Biochemist: The target is the nascent polypeptide-associated complex protein from Archaea, or possibly one domain of it.
Target sequence: MLGRKMSPRALARTLKRMGITVKEIPDATEVTIRTGTEIIVIEEPKIQVMKMQGEEIFQITGKTVRKPLVVEERIEIPDEDVKLVAEQVGCSLEEAEKALIESKGDIAEAIIRLRAEKK
Starting binder, a 73-residue minibinder: SNGMDVEVEVIEMDGKRYLMVRAEKGDNETIFLVRTKKKTFEDEEDLEKIAEEAKKKKNFPELILYLLKLAQQ

Modelled complex:
Amino acid sequence: MLGRKMSPRALARTLKRMGITVKEIPDATEVTIRTGTEIIVIEEPKIQVMKMQGEEIFQITGKTVRKPLVVEERIEIPDEDVKLVAEQVGCSLEEAEKALIESKGDIAEAIIRLRAEKK
Amino acid sequence: SNGMDVEVEVIEMDGKRYLMVRAEKGDNETIFLVRTKKKTFEDEEDLEKIAEEAKKKKNFPELILYLLKLAQQ
Repeated sequence: MLGRKMSPRALARTLKRMGITVKEIPDATEVTIRTGTEIIVIEEPKIQVMKMQGEEIFQITGKTVRKPLVVEERIEIPDEDVKLVAEQVGCSLEEAEKALIESKGDIAEAIIRLRAEKK
Repeated sequence: SNGMDVEVEVIEMDGKRYLMVRAEKGDNETIFLVRTKKKTFEDEEDLEKIAEEAKKKKNFPELILYLLKLAQQ
């Protein structure tokens, strides 16, 4: 039964016989796993969930990118904040994003900084 | 070069413990997160045994069946 290489179809039949449900999570763009030492990002993931009697196994396949958990500071800049700064100052999105990163996400500080630079 | 590389560790997310099994084949990694209601995998010796057994599986389907059995214990 398991002595030969098992095809995806053979696996699906075996799981069904065991009463295990399998579903896909469609249209996922990203999975992020935060461990104690690193952040693992899986891009364009294929996600399958296998369930049996209250137990779950997630199978996640895709392009993996690894990031250190803490290098300096976590800087999370929402796209809407980047757009807001760029509109308020009249600069490119790149310039606005850079200023927001330098200001640690503080919109008012980023605007002030950018306006001072345009003198 | 012996086919599938496997690493096993315990992680915690949102107060829940998972056995994370990373299996690498070619340029892609497959990550399995196993949630169970039974004892957590706290002993380093147990994790080493799980990793050794997982490496013996010939392909991902056989690894999946092993992990399902492990989750039921």
Where do the two chains meet?

Structural biologist: Mostly along the binder's third strand and second helix. In that strand, binder Ile31, Leu33 and Arg35 form backbone hydrogen bonds with target Ile60, Phe58 and Glu56. Ile31 and Leu33 also cover target Ile33, while Phe32 and Val34 lie against Ile57. The second helix sets Pro61, Ile64, Leu65 and Leu68 over a greasy patch that includes target Leu11, Ile20, Met50 and Ile57. At the edge, binder Glu29 forms a salt bridge with target Arg66. These structures and effects all come from a prediction model's view of the interface, and no experiment has confirmed them.

Biochemist: Start with E29D/R35G/L67Y: two changes in strand three and one in helix two. What happens?

Structural biologist: The variant is predicted to weaken binding severely, so the working design stays as it is. Glu29 pairs with target Arg66, Arg35 hydrogen-bonds through its backbone to Glu56, and Leu67 only grazes Ile57. The model finds no reliable placement for the variant, so its new contacts can't be read. Asp29 keeps the charge on a shorter side chain, but the three mutations can't be separated.

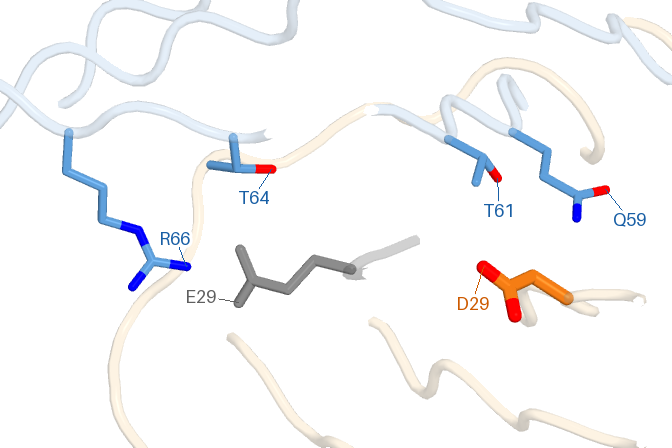
Close-up of E29D laid onto the earlier design's pose, with the old side chain gray, the new one orange and target residues Gln59, Thr61, Thr64 and Arg66 blue. Dashes in these pictures mark polar contacts in a single prediction; the text counts only contacts that most of the models share.

Biochemist: Next, I31V/F32N, neighbors in the middle of strand three. Does the strand tolerate them?

Structural biologist: The pair scores below the working design, which is kept. Val31 holds its backbone hydrogen bond with target Ile60 and its contact with Ile42, but loses Ile33. Asn32 gains a hydrogen bond to Gln59 and gives up Phe32's contact with Ile57. A likely reason is that the smaller side chains bury less greasy surface, which one polar bond doesn't repay.

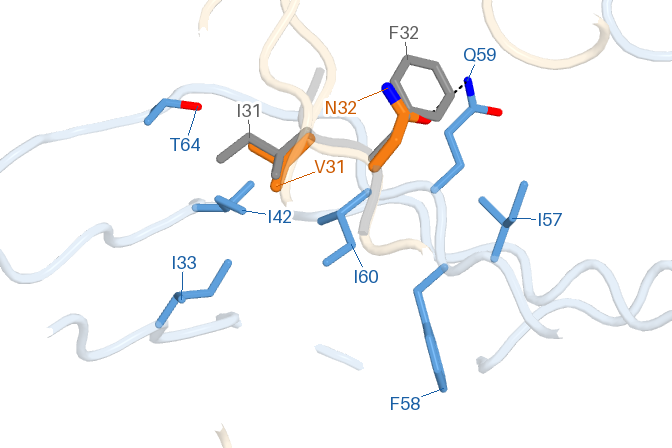
Close-up of I31V and F32N near target Ile33, Ile42, Ile57, Phe58, Gln59, Ile60 and Thr64.

Biochemist: What about I31V again, this time with T36Y in the loop after the strand?

Structural biologist: That is computed to be strongly unfavorable, and the working design is unchanged. Val31 again loses target Ile33 while keeping Ile42 and the backbone bond to Ile60. Thr36 had only brushed Glu55, and Tyr36 finds no lasting partner. Lys37 does gain a salt bridge with Glu55, yet Phe32 drops Ile57. Lost greasy contact may contribute, but the variant doesn't show which mutation costs more.

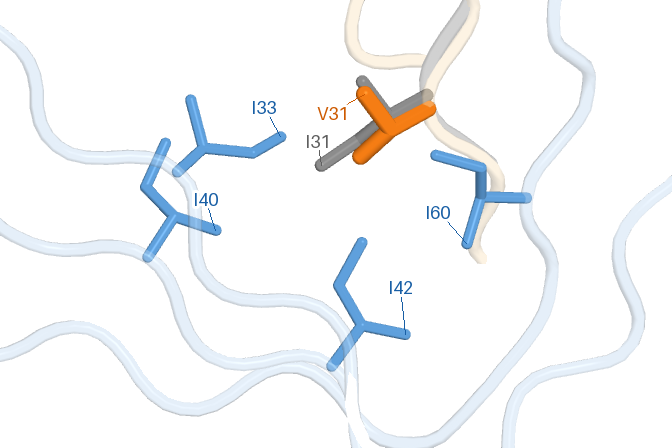
Close-up of I31V near target Ile33, Ile40, Ile42 and Ile60.

Biochemist: Then F32Y/E62H/L67F, one change in strand three and two in helix two. Better or worse?

Structural biologist: Worse, by the prediction, so nothing carries forward. Tyr32 keeps Phe32's contacts with target Ile57 and Gln59 and even adds a hydrogen bond to Gln59. His62 loses a faint touch on Arg4, and Phe67 still only grazes Ile57. The larger change is at unmutated Leu65, which trades Met6, Leu11 and Thr14 for Met18. That may reflect a shifted helix, but the contacts don't single out a cause.

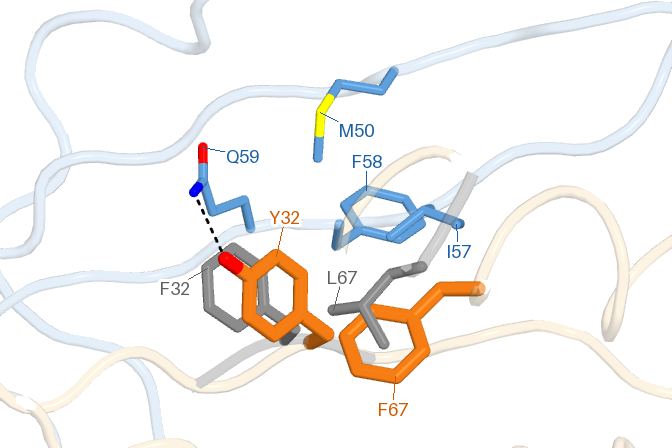
Close-up of F32Y and L67F near target Met50, Ile57, Phe58 and Gln59.

Biochemist: How does T36N/L68E do, with one mutation in the loop and one in helix two?

Structural biologist: It is expected to hurt binding badly, and the working design stands. Leu68 sits against target Ile20 and Ile57, and Glu68 remains beside both. Asn36 merely brushes Glu55, as Thr36 did. The plausible problem is a charged side chain held against two greasy ones, although T36N came along with it.

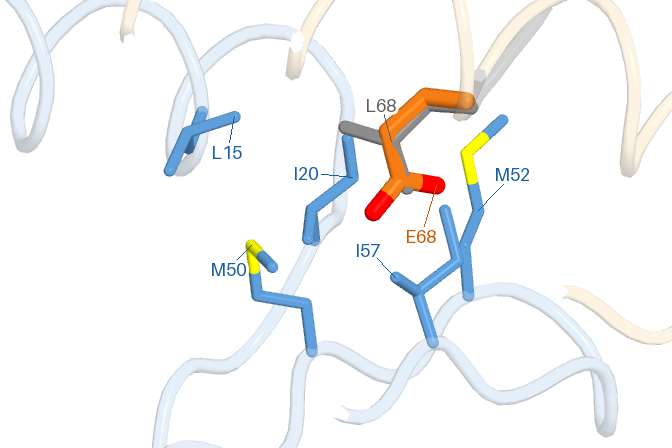
Close-up of L68E near target Leu15, Ile20, Met50, Met52 and Ile57.

Biochemist: And E12Y/R22E/T30M, one mutation in each of the three strands?

Structural biologist: The variant scores far below the working design, which remains in place. The result isn't obvious from the contacts. Arg22 sits near target Arg66, like charge facing like, and Glu22 turns that into a salt bridge. Met30 loses Thr30's hydrogen bond to Thr61 but touches both Gln59 and Thr61, while Tyr12 still just brushes Arg34. Elsewhere, Arg35 loses its backbone bond with Glu56 and Phe32 loses Ile57. Those losses may matter, but no single mutation can be blamed.

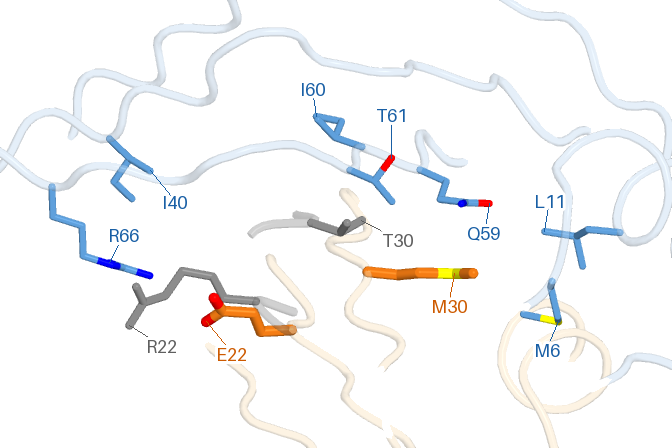
Close-up of T30M and R22E near target Met6, Leu11, Ile40, Gln59, Ile60, Thr61 and Arg66.

Biochemist: Now E29G/N59R/L67Y: strand three, the loop before helix two, and helix two itself.

Structural biologist: A large predicted loss, so the working design is retained. Gly29 has no side chain to pair with target Arg66. Asn59 had lightly touched Lys5 and Met6, and Arg59 brings positive charge near that lysine. Losing one charge pair and adding a repulsion could both hurt, but the model can't place this variant dependably, and the mutations arrive together.

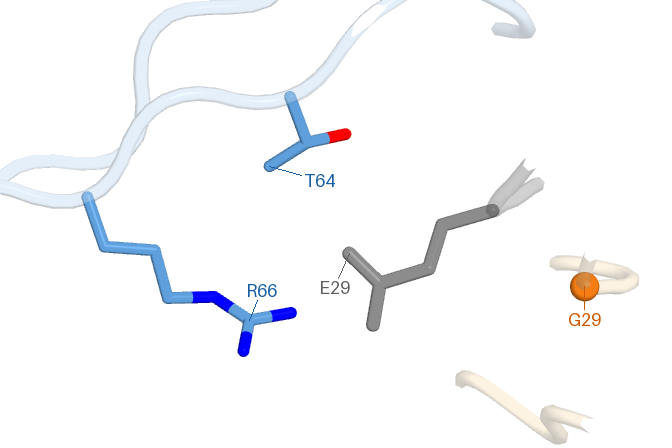
Close-up of E29G laid onto the earlier design's pose, near target Thr64 and Arg66.

Biochemist: What does L33R/A71K do, in the center of strand three and near the end of helix two?

Structural biologist: It is predicted to weaken binding greatly, and it isn't adopted. Leu33 is surrounded by target Ile33, Phe58 and Ile60, with a backbone hydrogen bond to Phe58. Ala71 only skims Glu55. A charged arginine is a poor match for that greasy pocket, which probably explains much of the loss, though the new pose is too uncertain to confirm it.

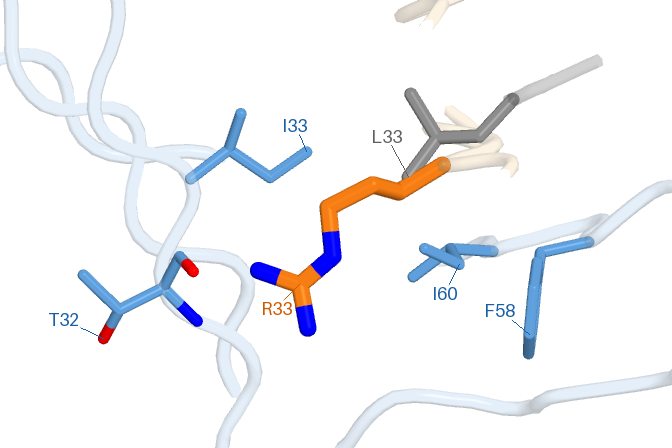
Close-up of L33R laid onto the earlier design's pose, near target Thr32, Ile33, Phe58 and Ile60.

Biochemist: F32H/P61W next, in strand three and at the start of helix two?

Structural biologist: Computed to be very unfavorable, leaving the working design untouched. Phe32 covers target Ile57 and Gln59, and Pro61 rests on Met6 and Leu11. His32 is more polar than phenylalanine, and Trp61 is much bulkier than proline. Either could disturb the fit, but with no trustworthy pose, the two can't be told apart.

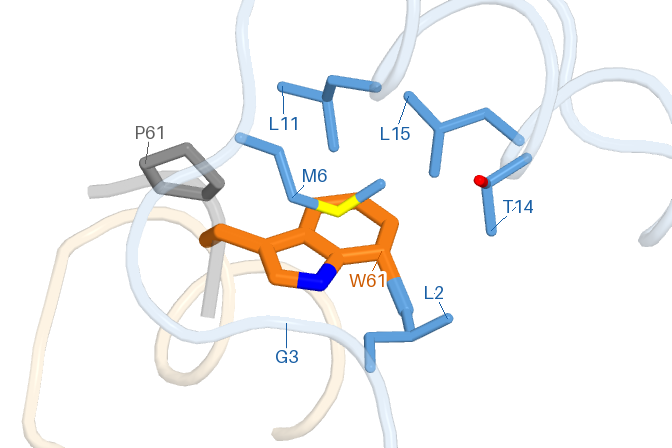
Close-up of P61W near target Leu2, Gly3, Met6, Leu11, Thr14 and Leu15.

Biochemist: Does E29A/E62D, in strand three and helix two, fare differently?

Structural biologist: It still scores below the working design, which is kept. Ala29 loses the salt bridge with target Arg66, though its backbone now hydrogen-bonds with Gly62. Asp62 loses a faint touch on Arg4, and Met13 comes away from Ile33. The missing charge pair is the likeliest cost, with E62D as a possible contributor.

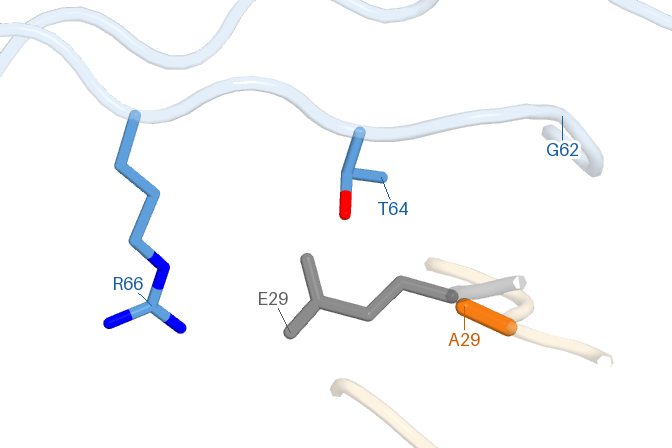
Close-up of E29A near target Gly62, Thr64 and Arg66.

Biochemist: And M13F/E29D/L33K, one change in strand one and two in strand three?

Structural biologist: Expected to hurt binding severely, so it is set aside. Met13 and Leu33 both cover target Ile33, and Glu29 pairs with Arg66. Lys33 puts a charge where Leu33 met Ile33, Phe58 and Ile60, which is a plausible main fault. The model offers no dependable pose, and the other two mutations may add to the damage.

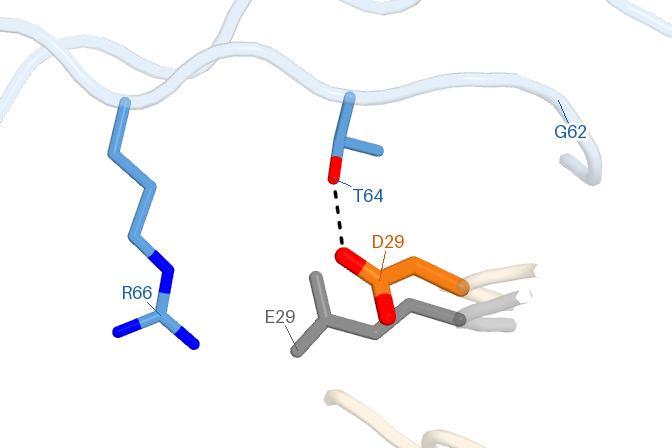
Close-up of E29D near target Gly62, Thr64 and Arg66.

Biochemist: Then A54L in helix one with L68F in helix two?

Structural biologist: This variant is predicted to strengthen binding, and it becomes the working design. Leu68 met only target Ile20 and Ile57. Phe68 reaches those two plus Met50, Lys51, Met52 and Glu55. The pose shifts as well: Phe32 and Phe60 now touch Met50, while Arg35 loses its backbone bond with Glu56. A larger aromatic side chain covering more greasy surface is a reasonable explanation. Residue 54 has no steady target contact before or after, but A54L isn't tested alone.

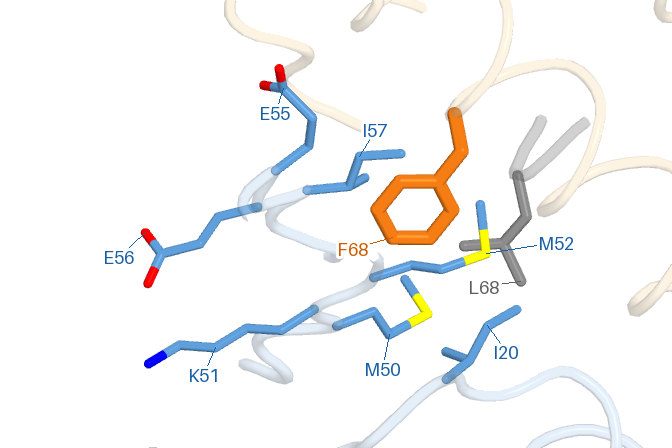
Close-up of L68F near target Ile20, Met50, Lys51, Met52, Glu55, Glu56 and Ile57.

Biochemist: On that new background, what does M20L/R22E/N28R do? The first two are in strand two, the third at strand three.

Structural biologist: It is computed to be favorable, and all three mutations carry forward. In the shifted pose, Arg22 pairs with target Glu38 but sits near Arg66. Glu22 reverses this, pairing with Arg66 and crowding Glu38. Leu20 keeps Ile33 but loses Ile40, and residue 28 has no steady target contact either way. Charge near Arg66 may help, but it is a trade rather than a clear gain, so the credit stays shared.

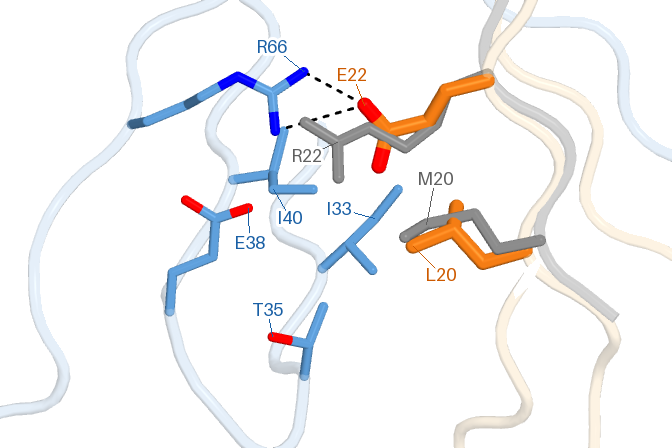
Close-up of R22E and M20L near target Ile33, Thr35, Glu38, Ile40 and Arg66.

Biochemist: With Glu22 now in place, what becomes of E29A/K69E, in strand three and helix two?

Structural biologist: Binding is predicted to weaken, and the working design holds. Ala29 only grazes target residues around Thr61 and Gly62 and no longer pairs with Arg66. Residue 69 has no steady target contact in either form. Losing the charge pair is the simplest explanation, even with Glu22 nearby.

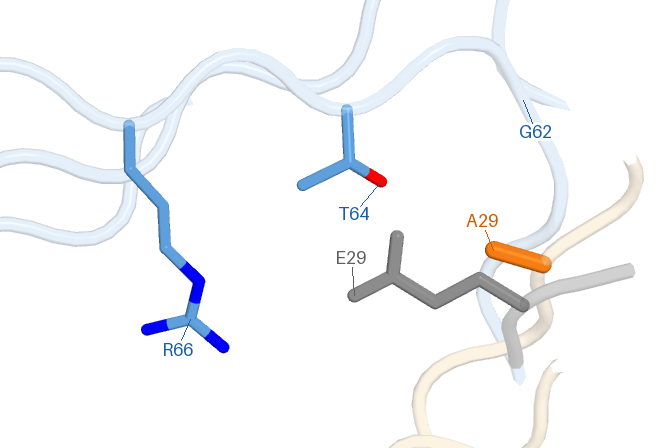
Close-up of E29A near target Gly62, Thr64 and Arg66.

Biochemist: And E12V/E29A/K58E, in strand one, strand three and the loop before helix two?

Structural biologist: This too is expected to hurt, so the working design doesn't change. Ala29 again gives up target Arg66 for a backbone hydrogen bond with Gly62. Val12 and Glu58 lose faint touches on Arg34 and Leu2, and Met13 leaves Ile33. Lys37 gains a salt bridge with Glu55, which evidently doesn't compensate. The lost Arg66 pair probably matters, but it isn't isolated.

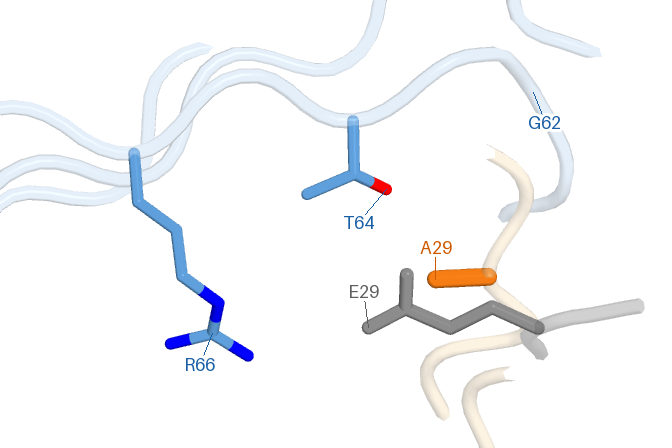
Close-up of E29A near target Gly62, Thr64 and Arg66.

Biochemist: Last, E22M/I31E/F32Y: one change in strand two and two in strand three?

Structural biologist: It scores far below the working design and isn't kept. Glu22 pairs with target Arg66, Ile31 lies on Ile42, and Phe32 covers Met50 and Gln59. Met22 removes a charge partner, while Glu31 puts a charge against a greasy residue. Both are plausible faults, but the pose is too uncertain to apportion the loss.

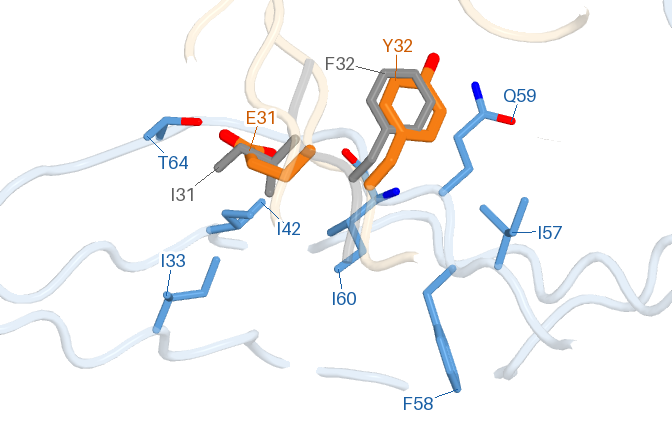
Close-up of I31E and F32Y near target Ile33, Ile42, Ile57, Phe58, Gln59, Ile60 and Thr64.

Biochemist: So which design finishes best?

Structural biologist: The one carrying A54L, L68F, M20L, R22E and N28R, predicted to bind far better than the start.
Final binder sequence: SNGMDVEVEVIEMDGKRYLLVEAEKGDRETIFLVRTKKKTFEDEEDLEKIAEELKKKKNFPELILYLFKLAQQ

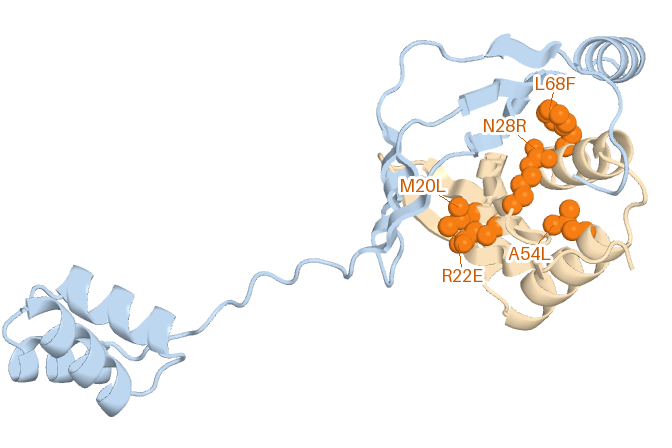
The whole final complex, with the target pale blue, the binder pale orange and the side chains that differ from the start shown as orange spheres.

Biochemist: What does this target want from a binder?

Structural biologist: The predictions favor a greasy center with a negative edge. In strand three, positions 31 and 33 want uncharged, greasy side chains: Ile31 against target Ile42, and Leu33 against Ile33 and Phe58. Valine at 31 appears only in weaker variants, and the variants with a charge at 31 or 33 fall furthest. Phe32 is best left alone, since the variants with Asn, Tyr or His there all score lower, though always alongside other mutations.

In helix two, position 68 favors a large aromatic over target Ile20, Met50, Met52 and Ile57, and a charge there is best avoided. Pro61 is safer kept than replaced by tryptophan, though that test was shared with F32H.

At the edge, keep Glu29 for target Arg66: every variant with Ala, Gly or Asp there is predicted to be weaker, again never as a lone change. Glu22 also pairs with Arg66, but its value is less certain, because R22E appears in one losing set and one winning set.